Target, an HPr domain-containing protein from Clostridia: MKEFNVYLNSIDKVKNFVEKMSKYPFDIDIVSGRYVIDAKSIMGIFSLNLENQLTVIPHTEDEEALSKFSDDIKEYIA

Starting nanobody, numbered sequentially along the chain: ELQLVESGGGLVQAGGSLTVSCAASGFVSSIRVMGWSRQAPGKERELVAMINRGGRIDYADTVEGRFTISRDNAKNTLYLQMNSLKPEDTAMYYCVALPLRPRGEYYGSVYYWGQGTQVTVSG

The two are predicted to dock like this:
């Protein structure tokens, strides 16, 4: 499964990220330590320690979707 | 189990003020974010304010400068002070809380909601 390491270390980044993730039809997880939350959930992300690196996991095997996702997430890459 | 009970809603004139409260009970120590969502008839729910464990606060643009979220950790109570109320603020106001769950918890089952308290702003 494809994983991306990101930083979302400002509220503006969080809001922009959630807006982008919400446009995808597939589920997207964020992993922080022992916790897994919905990347489309502004409150979920707001609950995390945003100074830490986060792992983003898009739940798709569609290669075209993964290519678009990789481009969209590029600005957040750790 | 986490329970959220809202109170303080009512009828208020435009330009007026009202404070709604949310009492949390159960496993409150796991809560990492609390907030207020509202739903007007025929509209989708709108998150209007949230506060995380560290005290960071965020407001929707539609209420910023007029609404103030706060909490009393000793009483496990969340507040929303609403000033300069407008008819478009008329809605059912819901307390929402997000506890963090261990890895492996069911995805999307993390939100807890109260039953809501009605705020009606008349003209």
């Amino acid at each position: 499964m494809k994983e991306f390491n990101v930083y979302l270390n400002s509220i503006d980044k969080v809001k922009n990220f959630v807006e982008k993730m919400s446009k995808y039809p597939f589920d997207i997880d964020i992993v922080s330590g022992r916790y897994v939350i919905d990347a489309k959930s502004i409150m979920g992300i707001f609950s995390l320690n945003l100074e830490n690196q986060l792992t983003v996991i898009p739940h798709t095997e569609d290669e075209e979707a993964l290519s678009k996702f990789s481009d969209d997430i590029k600005e957040y890459i750790a | 189990e986490l329970q959220l009970v809202e109170s303080g809603g009512g009828l208020v004139q435009a330009g007026g003020s009202l404070t709604v409260s949310c009492a949390a009970s159960g496993f409150v120590s796991s809560i990492r974010v609390m907030g207020w969502s509202r739903q007007a008839p025929g509209k989708e729910r709108e998150l209007v304010a949230m506060i995380n464990r560290g005290g960071r606060i965020d407001y929707a643009d539609t209420v910023e400068g007029r609404f103030t979220i706060s909490r009393d950790n000793a009483k496990n109570t969340l507040y929303l002070q609403m000033n300069s109320l407008k008819p478009e603020d008329t809605a059912m106001y819901y307390c929402v809380a997000l506890p963090l769950r261990p890895r492996g918890e069911y995805y999307g089952s993390v939100y807890y909601w109260g039953q809501g308290t009605q705020v009606t702003v008349s003209g």

Every structure and effect described here comes from computational prediction rather than measurement.

## Variant 1: M34T, G35R

M34T and G35R in the binder's CDR1 are expected to lower affinity sharply. Both original residues only graze target Met43, and the variant cannot be placed on the target reliably. An arginine may not fit where glycine sat, though the two mutations aren't tested separately.

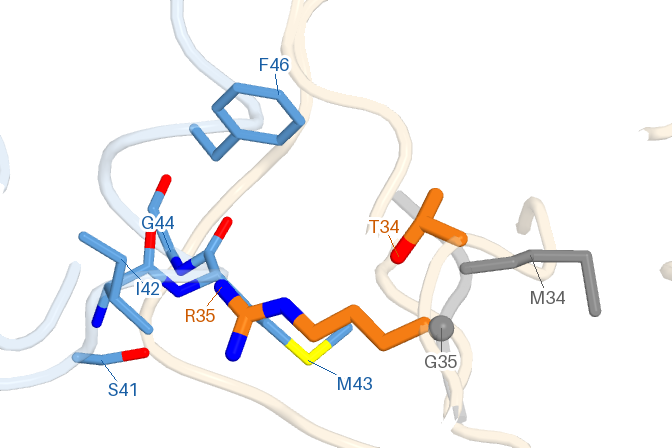
G35R and M34T laid onto the earlier design's pose near target Met43 and Phe46, with old side chains gray, new ones orange and target residues blue. The close-ups each come from a single predicted structure, whose polar contacts are dashed; the description keeps to bonds found in a majority of the models.

## Variant 2: G108V, Y111D

Introducing G108V and Y111D into CDR3 is predicted to leave binding about the same, so the starting design stays. Binder Tyr111 hydrogen-bonds to target Ser41 and packs against Ser41 and Met43, whereas aspartate hardly reaches that serine. The new valine just brushes target Val36. The contacts don't explain why losing the ring costs so little.

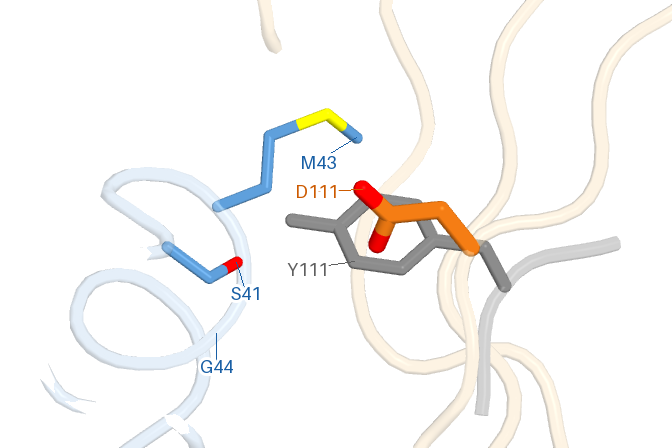
Y111D beside target Ser41, Met43 and Gly44.

## Variant 3: Y106L, Y107L, S109G

Against the starting design, the Y106L, Y107L, S109G variant ranks lower for predicted binding and is dropped. None of these CDR3 positions has a steady target contact beforehand, yet the binding pose becomes uncertain. An indirect effect on loop shape is one possibility.

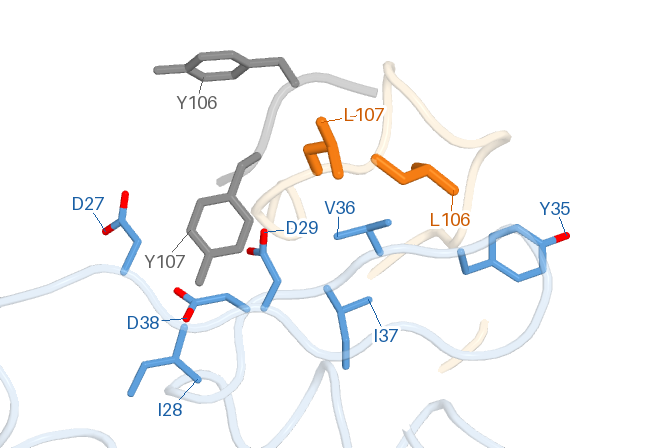
Y107L and Y106L with target Tyr35, Val36 and Ile37.

## Variant 4: V33F, M50I, R56W, Y59E

V33F, M50I, R56W and Y59E are expected to lower affinity greatly, and none is kept. Binder Val33, Met50 and Arg56 all rest against target Phe46, with the first two also covering target Met43, while binder Tyr59 skims target Lys15. No dependable pose emerges afterwards, perhaps because two added aromatic side chains crowd an already occupied patch.

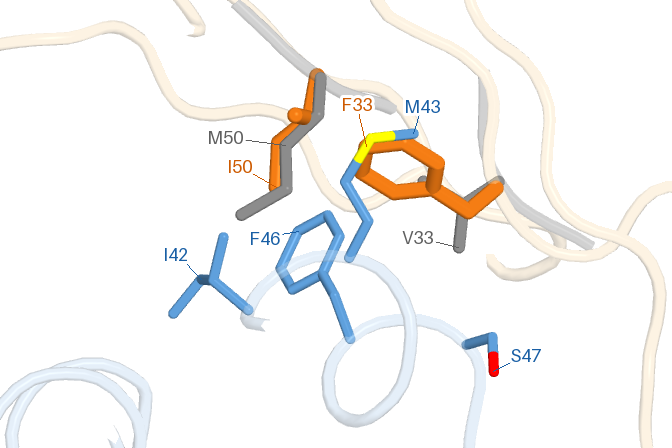
V33F and M50I laid onto the earlier pose, with target Ile42, Met43, Phe46 and Ser47.

## Variant 5: R32Y, M34F, V96W, P102Y

Introducing R32Y, M34F, V96W and P102Y is predicted to weaken binding severely, so the starting design remains. Originally, binder Arg32 lies against target Ser47 and binder Val96 against target Met43, while the other two make only glancing contact. With four new aromatics, the model finds no convincing complex. Excess bulk is a plausible cause, but no single mutation can be blamed.

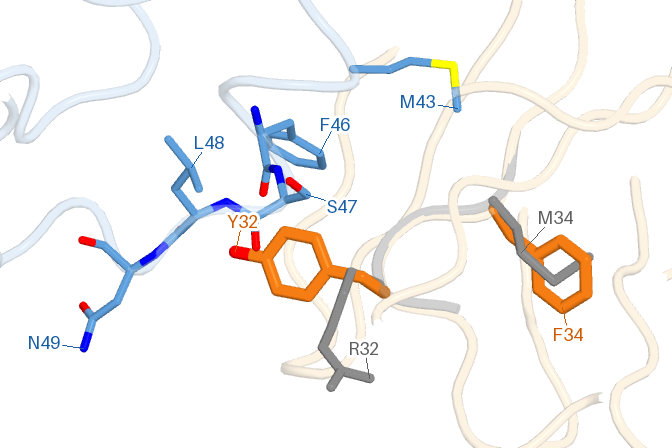
R32Y and M34F laid onto the earlier pose, near target Met43, Phe46 and Ser47.

## Variant 6: L98H, L100F, Y107L, G108V

Benchmarked against the starting design, the L98H, L100F, Y107L, G108V variant ranks higher for predicted binding and becomes the best design so far. Binder His98 keeps the leucine's contact with target Met43 and adds a hydrogen bond to target Ser41. Binder Phe100 spans target Tyr35, Ile37 and Ser47, where leucine reached only the tyrosine.

Binder position 107, previously unengaged, now forms backbone-to-backbone hydrogen bonds with target Arg34 and Val36 and packs against target Arg34 and Tyr35. Binder Val108 makes little contact. CDR3 appears to pair with the edge of a target strand, as in a beta sheet, which could explain some of the gain.

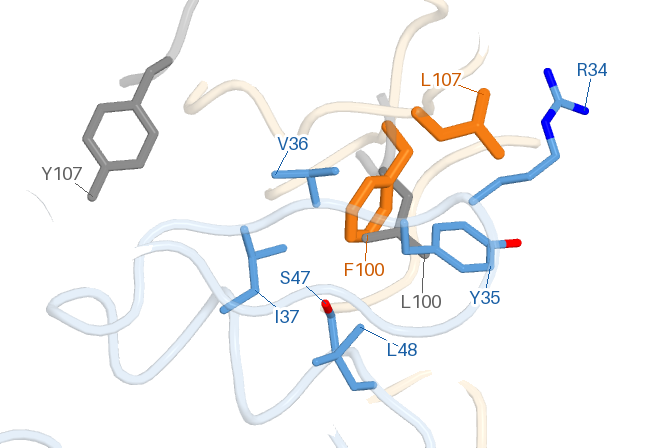
Y107L and L100F along target Arg34 to Ile37, with the old binder laid onto the new pose.

## Variant 7: E105D, Y111D

E105D and Y111D in the binder are expected to lower affinity, and the pair is discarded. Position 105 keeps its backbone hydrogen bond to target Arg34. However, binder Asp111 loses the tyrosine's bond to target Ser41, and binder Ser109 loses its backbone pairing with target Val36. That points toward Y111D, although its tolerance in variant 2 suggests the cost depends on the surrounding loop.

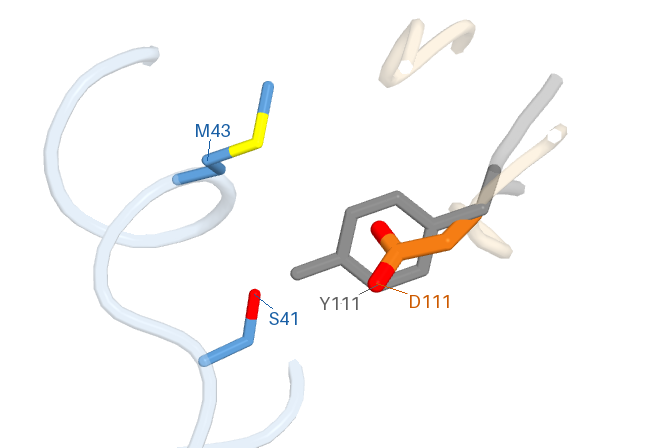
Y111D next to target Ser41 and Met43.

## Variant 8: D58Y, E105D, S109G

Introducing D58Y, E105D and S109G is predicted to raise binding, and all three carry forward. In CDR2, Tyr58 gives up the aspartate's salt bridge to target Lys15 and its contact with target Phe46, lying against that lysine and target Ile11. A ring can suit the long hydrocarbon stem of a lysine.

Binder positions 105 and 109 retain their backbone bonds. Elsewhere, binder Arg32 gains a hydrogen bond to target Tyr35 and binder Arg56 a salt bridge to target Glu51, so the benefit may be spread around.

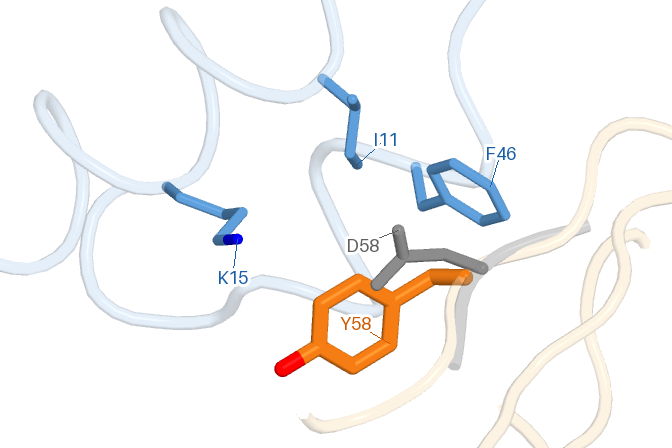
D58Y with target Ile11, Lys15 and Phe46.

## Variant 9: R56L, P99V

Compared with the best design so far, the R56L, P99V variant ranks higher for predicted binding and takes its place. Binder Leu56 loses the salt bridge to target Glu51 but keeps target Phe46 and adds target Ile11. Binder Tyr58 shifts from that isoleucine onto target Ile42 and Phe46, suggesting this patch favors nonpolar cover.

Binder Val99 has no steady contact, but its neighbor His98 gains a hydrogen bond to target Ser47, so removing the proline may also contribute.

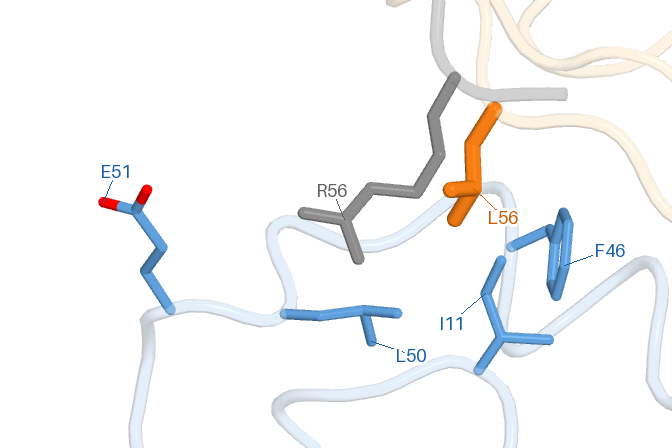
R56L among target Ile11, Phe46, Leu50 and Glu51.

## Variant 10: I57H, L107F, G109R, Y111R

I57H, L107F, G109R and Y111R are expected to cut affinity heavily and are not kept. Contacts at binder positions 57 and 107 are unchanged. Binder Arg109 reaches target Ser41 and Gly44 but no longer pairs with the backbone of target Val36, and binder Arg111 loses the tyrosine's hold on target Ser41 and Met43. The two long, charged side chains are the likelier cause.

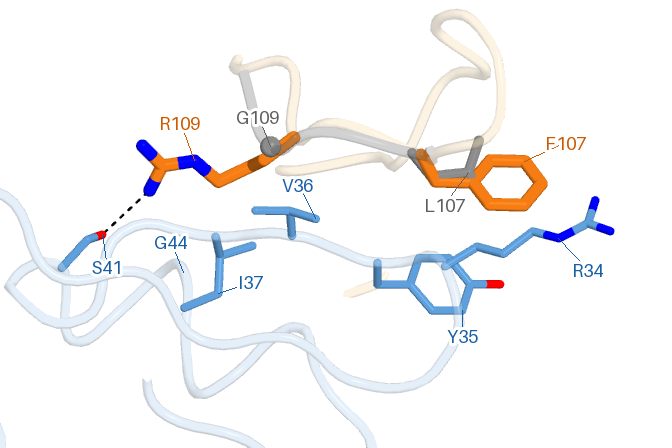
L107F and G109R near target Arg34, Tyr35, Val36 and Ser41.

## Variant 11: R53S, Y106L

Introducing R53S and Y106L is predicted to leave binding intact, and the best design so far is unchanged. Binder position 53 has no steady contact either way, and leucine at 106 sits against target Arg34 and Val36 as tyrosine does. A new salt bridge from binder Asp61 to target Lys15 brings no evident net benefit.

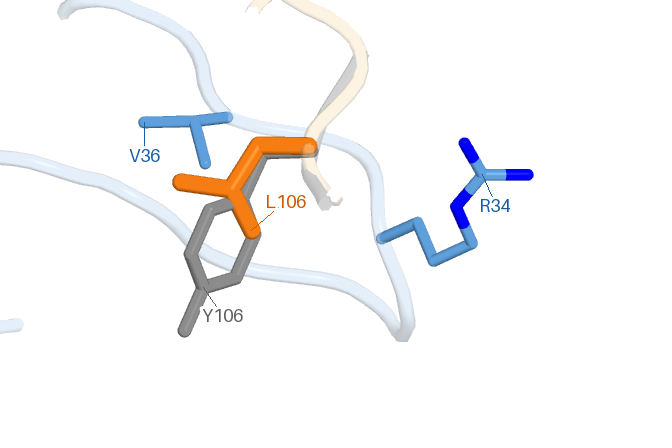
Y106L beside target Arg34 and Val36.

## Variant 12: V28T, R32N, F100P, L107Y

The V28T, R32N, F100P, L107Y variant ranks about level with the best design so far for predicted binding and is not adopted. Binder Asn32 loses the arginine's hydrogen bonds to target Tyr35 and Ser47, and binder Pro100 touches only target Tyr35. Position 28 stays off the interface.

Binder Tyr107 preserves the backbone pairing with target Arg34 and Val36, which may help the loop tolerate these losses. Still, the contacts don't fully account for the tie.

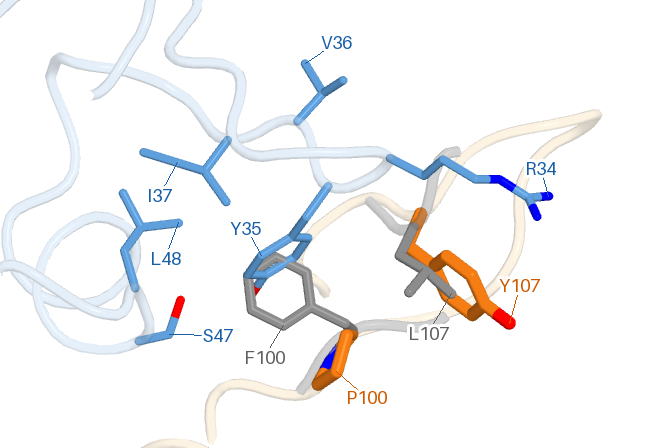
L107Y and F100P with target Arg34, Tyr35, Ile37 and Ser47.

## Variant 13: H98S, F100S, V108L

H98S, F100S and V108L in the binder are expected to lower affinity and are set aside. Binder Ser98 scarcely reaches target Met43 and Ser47, losing the histidine's packing and hydrogen bond. Binder Ser100 keeps target Tyr35 but lets go of target Ile37 and Ser47, and binder Leu108 has no stable contact. The serines are probably too short to cover this surface. Since the preceding variant tolerates a small residue at 100, shrinking both positions together may be the problem.

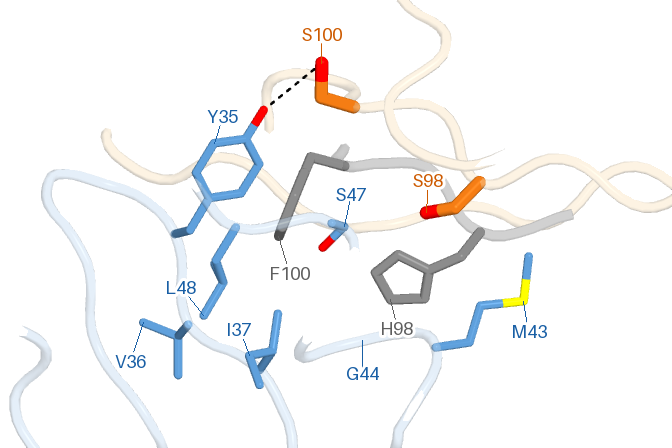
F100S and H98S facing target Tyr35, Ile37, Met43 and Ser47.

## Variant 14: S29F, V33T, Y58L, Y106D

Introducing S29F, V33T, Y58L and Y106D is predicted to raise binding, making this the best design so far. Threonine is about the size of valine, so binder Thr33 still packs against target Met43 while adding a hydrogen bond to target Ser47, though it leaves target Phe46. Binder Leu58 releases target Lys15 and keeps the hydrophobic target residues Ile42 and Phe46.

Binder Asp106 retains only target Val36, and binder Phe29 makes no steady contact. Elsewhere, binder Tyr111 gains a hydrogen bond to the backbone of target Gly44, while binder Arg32 loses its hydrogen bonds. The credit belongs to the set.

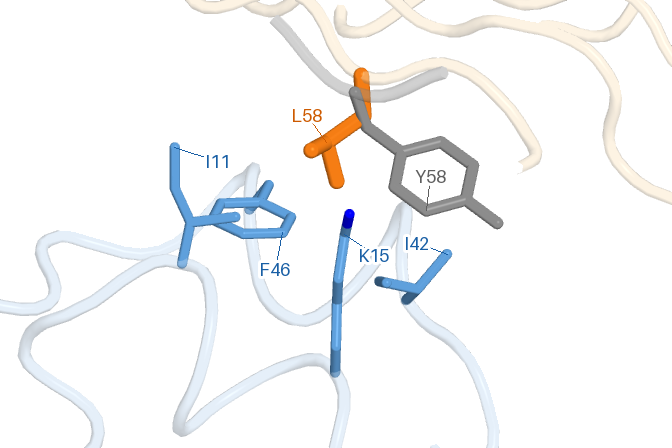
Y58L with target Ile11, Lys15, Ile42 and Phe46.

## Variant 15: T33M, M50F, N52M, F100W

Against the best design so far, the T33M, M50F, N52M, F100W variant ranks far lower for predicted binding and is rejected. The larger side chains reach further: binder Phe50 adds target Ile42, and binder Trp100 adds target Leu48. But hydrogen bonds vanish from binder positions 33 and 98 to target Ser47, and from binder position 52 to the backbone of target Phe46. Extra hydrophobic contact apparently cannot make up for leaving those polar groups without their partners.

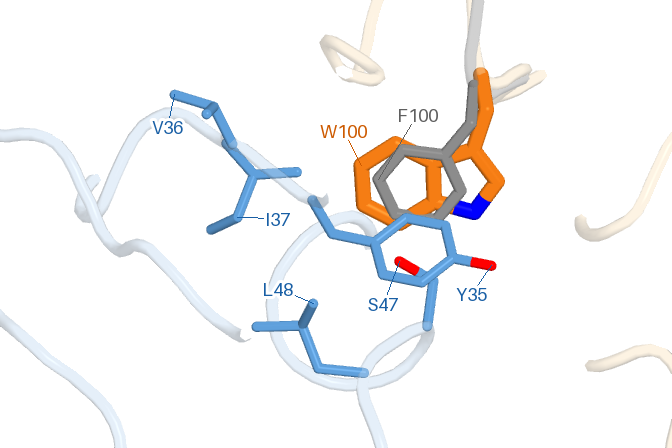
F100W near target Tyr35, Ile37, Ser47 and Leu48.

## Variant 16: T33V, L58D, H98L, D105E

T33V, L58D, H98L and D105E, all returns to starting residues, are expected to lower affinity greatly and are not kept. Binder Val33 and Leu98 pack against target Met43, but neither side chain can hydrogen-bond to target Ser47. Binder Asp58 recovers its salt bridge to target Lys15 at the expense of target Ile42 and Phe46, while position 105 keeps its backbone bond. The salt bridge seems a poor exchange for the lost packing and hydrogen bonds.

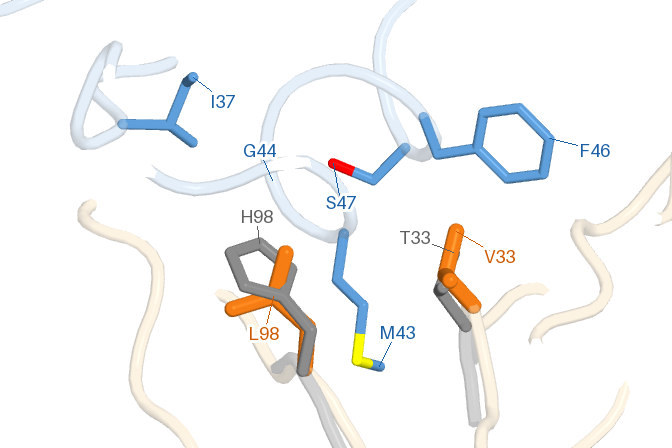
H98L and T33V around target Met43, Gly44, Phe46 and Ser47.

## Variant 17: T33V, H98N, L107Y, Y111D

Introducing T33V, H98N, L107Y and Y111D is predicted to lower binding, so the variant is dropped. Binder Asn98 maintains a hydrogen bond to target Ser47, and binder Tyr107 maintains the strand pairing. Binder Val33, however, loses its bond to that serine. Binder Asp111 still bonds to target Ser41 but lacks the ring's packing and the bond to target Gly44, and binder Asn52 loses its bond to target Phe46. These losses probably add up.

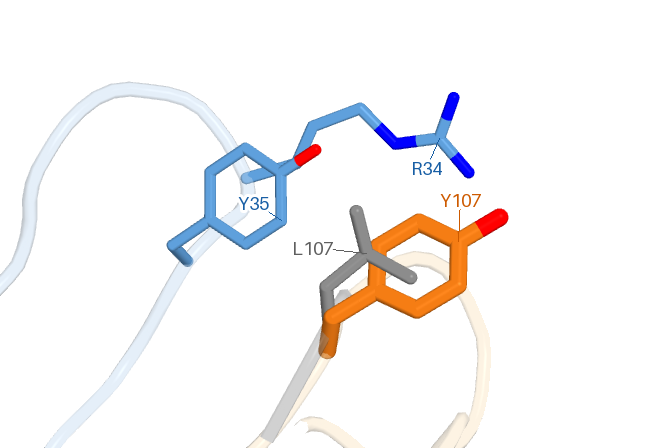
L107Y beside target Arg34 and Tyr35.

## What this target wants

The best design overall is variant 14, which accumulates the changes from variants 6, 8, 9 and 14. Its predicted binding is far better than the starting design's, and its interface is modelled with confidence.

Final sequence: ELQLVESGGGLVQAGGSLTVSCAASGFVFSIRTMGWSRQAPGKERELVAMINRGGLILYADTVEGRFTISRDNAKNTLYLQMNSLKPEDTAMYYCVAHVFRPRGDDLVGVYYWGQGTQVTVSG

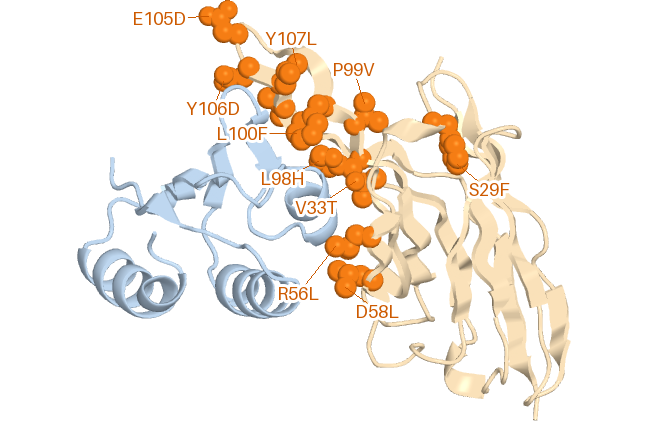
The final complex, with the target pale blue, the binder pale orange and side chains that differ from the start as orange spheres.

The predictions favor moderately sized nonpolar side chains over target Ile11, Ile42, Met43 and Phe46, supplied here by binder Leu47, Met50, Leu56, Leu58 and Val96. Alongside that packing, they favor well-placed polar groups: binder Thr33 and His98 for target Ser47, binder Asn52 for the backbone of target Phe46, and binder Tyr111 for target Ser41 and Gly44.

They also favor a CDR3 that runs along target Arg34 to Val36, bonded through the backbone at binder positions 105, 107 and 109. Once formed, the pairing at 107 persists with leucine, phenylalanine or tyrosine. Binder Phe100 covers the adjoining target Tyr35 and Ile37, though proline is tolerated there in one combination.

The combinations to avoid, by these predictions, pile bulky residues around target Met43 and Phe46, remove the partners of target Ser47, or shrink binder positions 98 and 100 together. Charged residues at binder position 111 also tend to accompany weaker predicted binding. Because every variant changes several residues, each of these preferences remains an inference.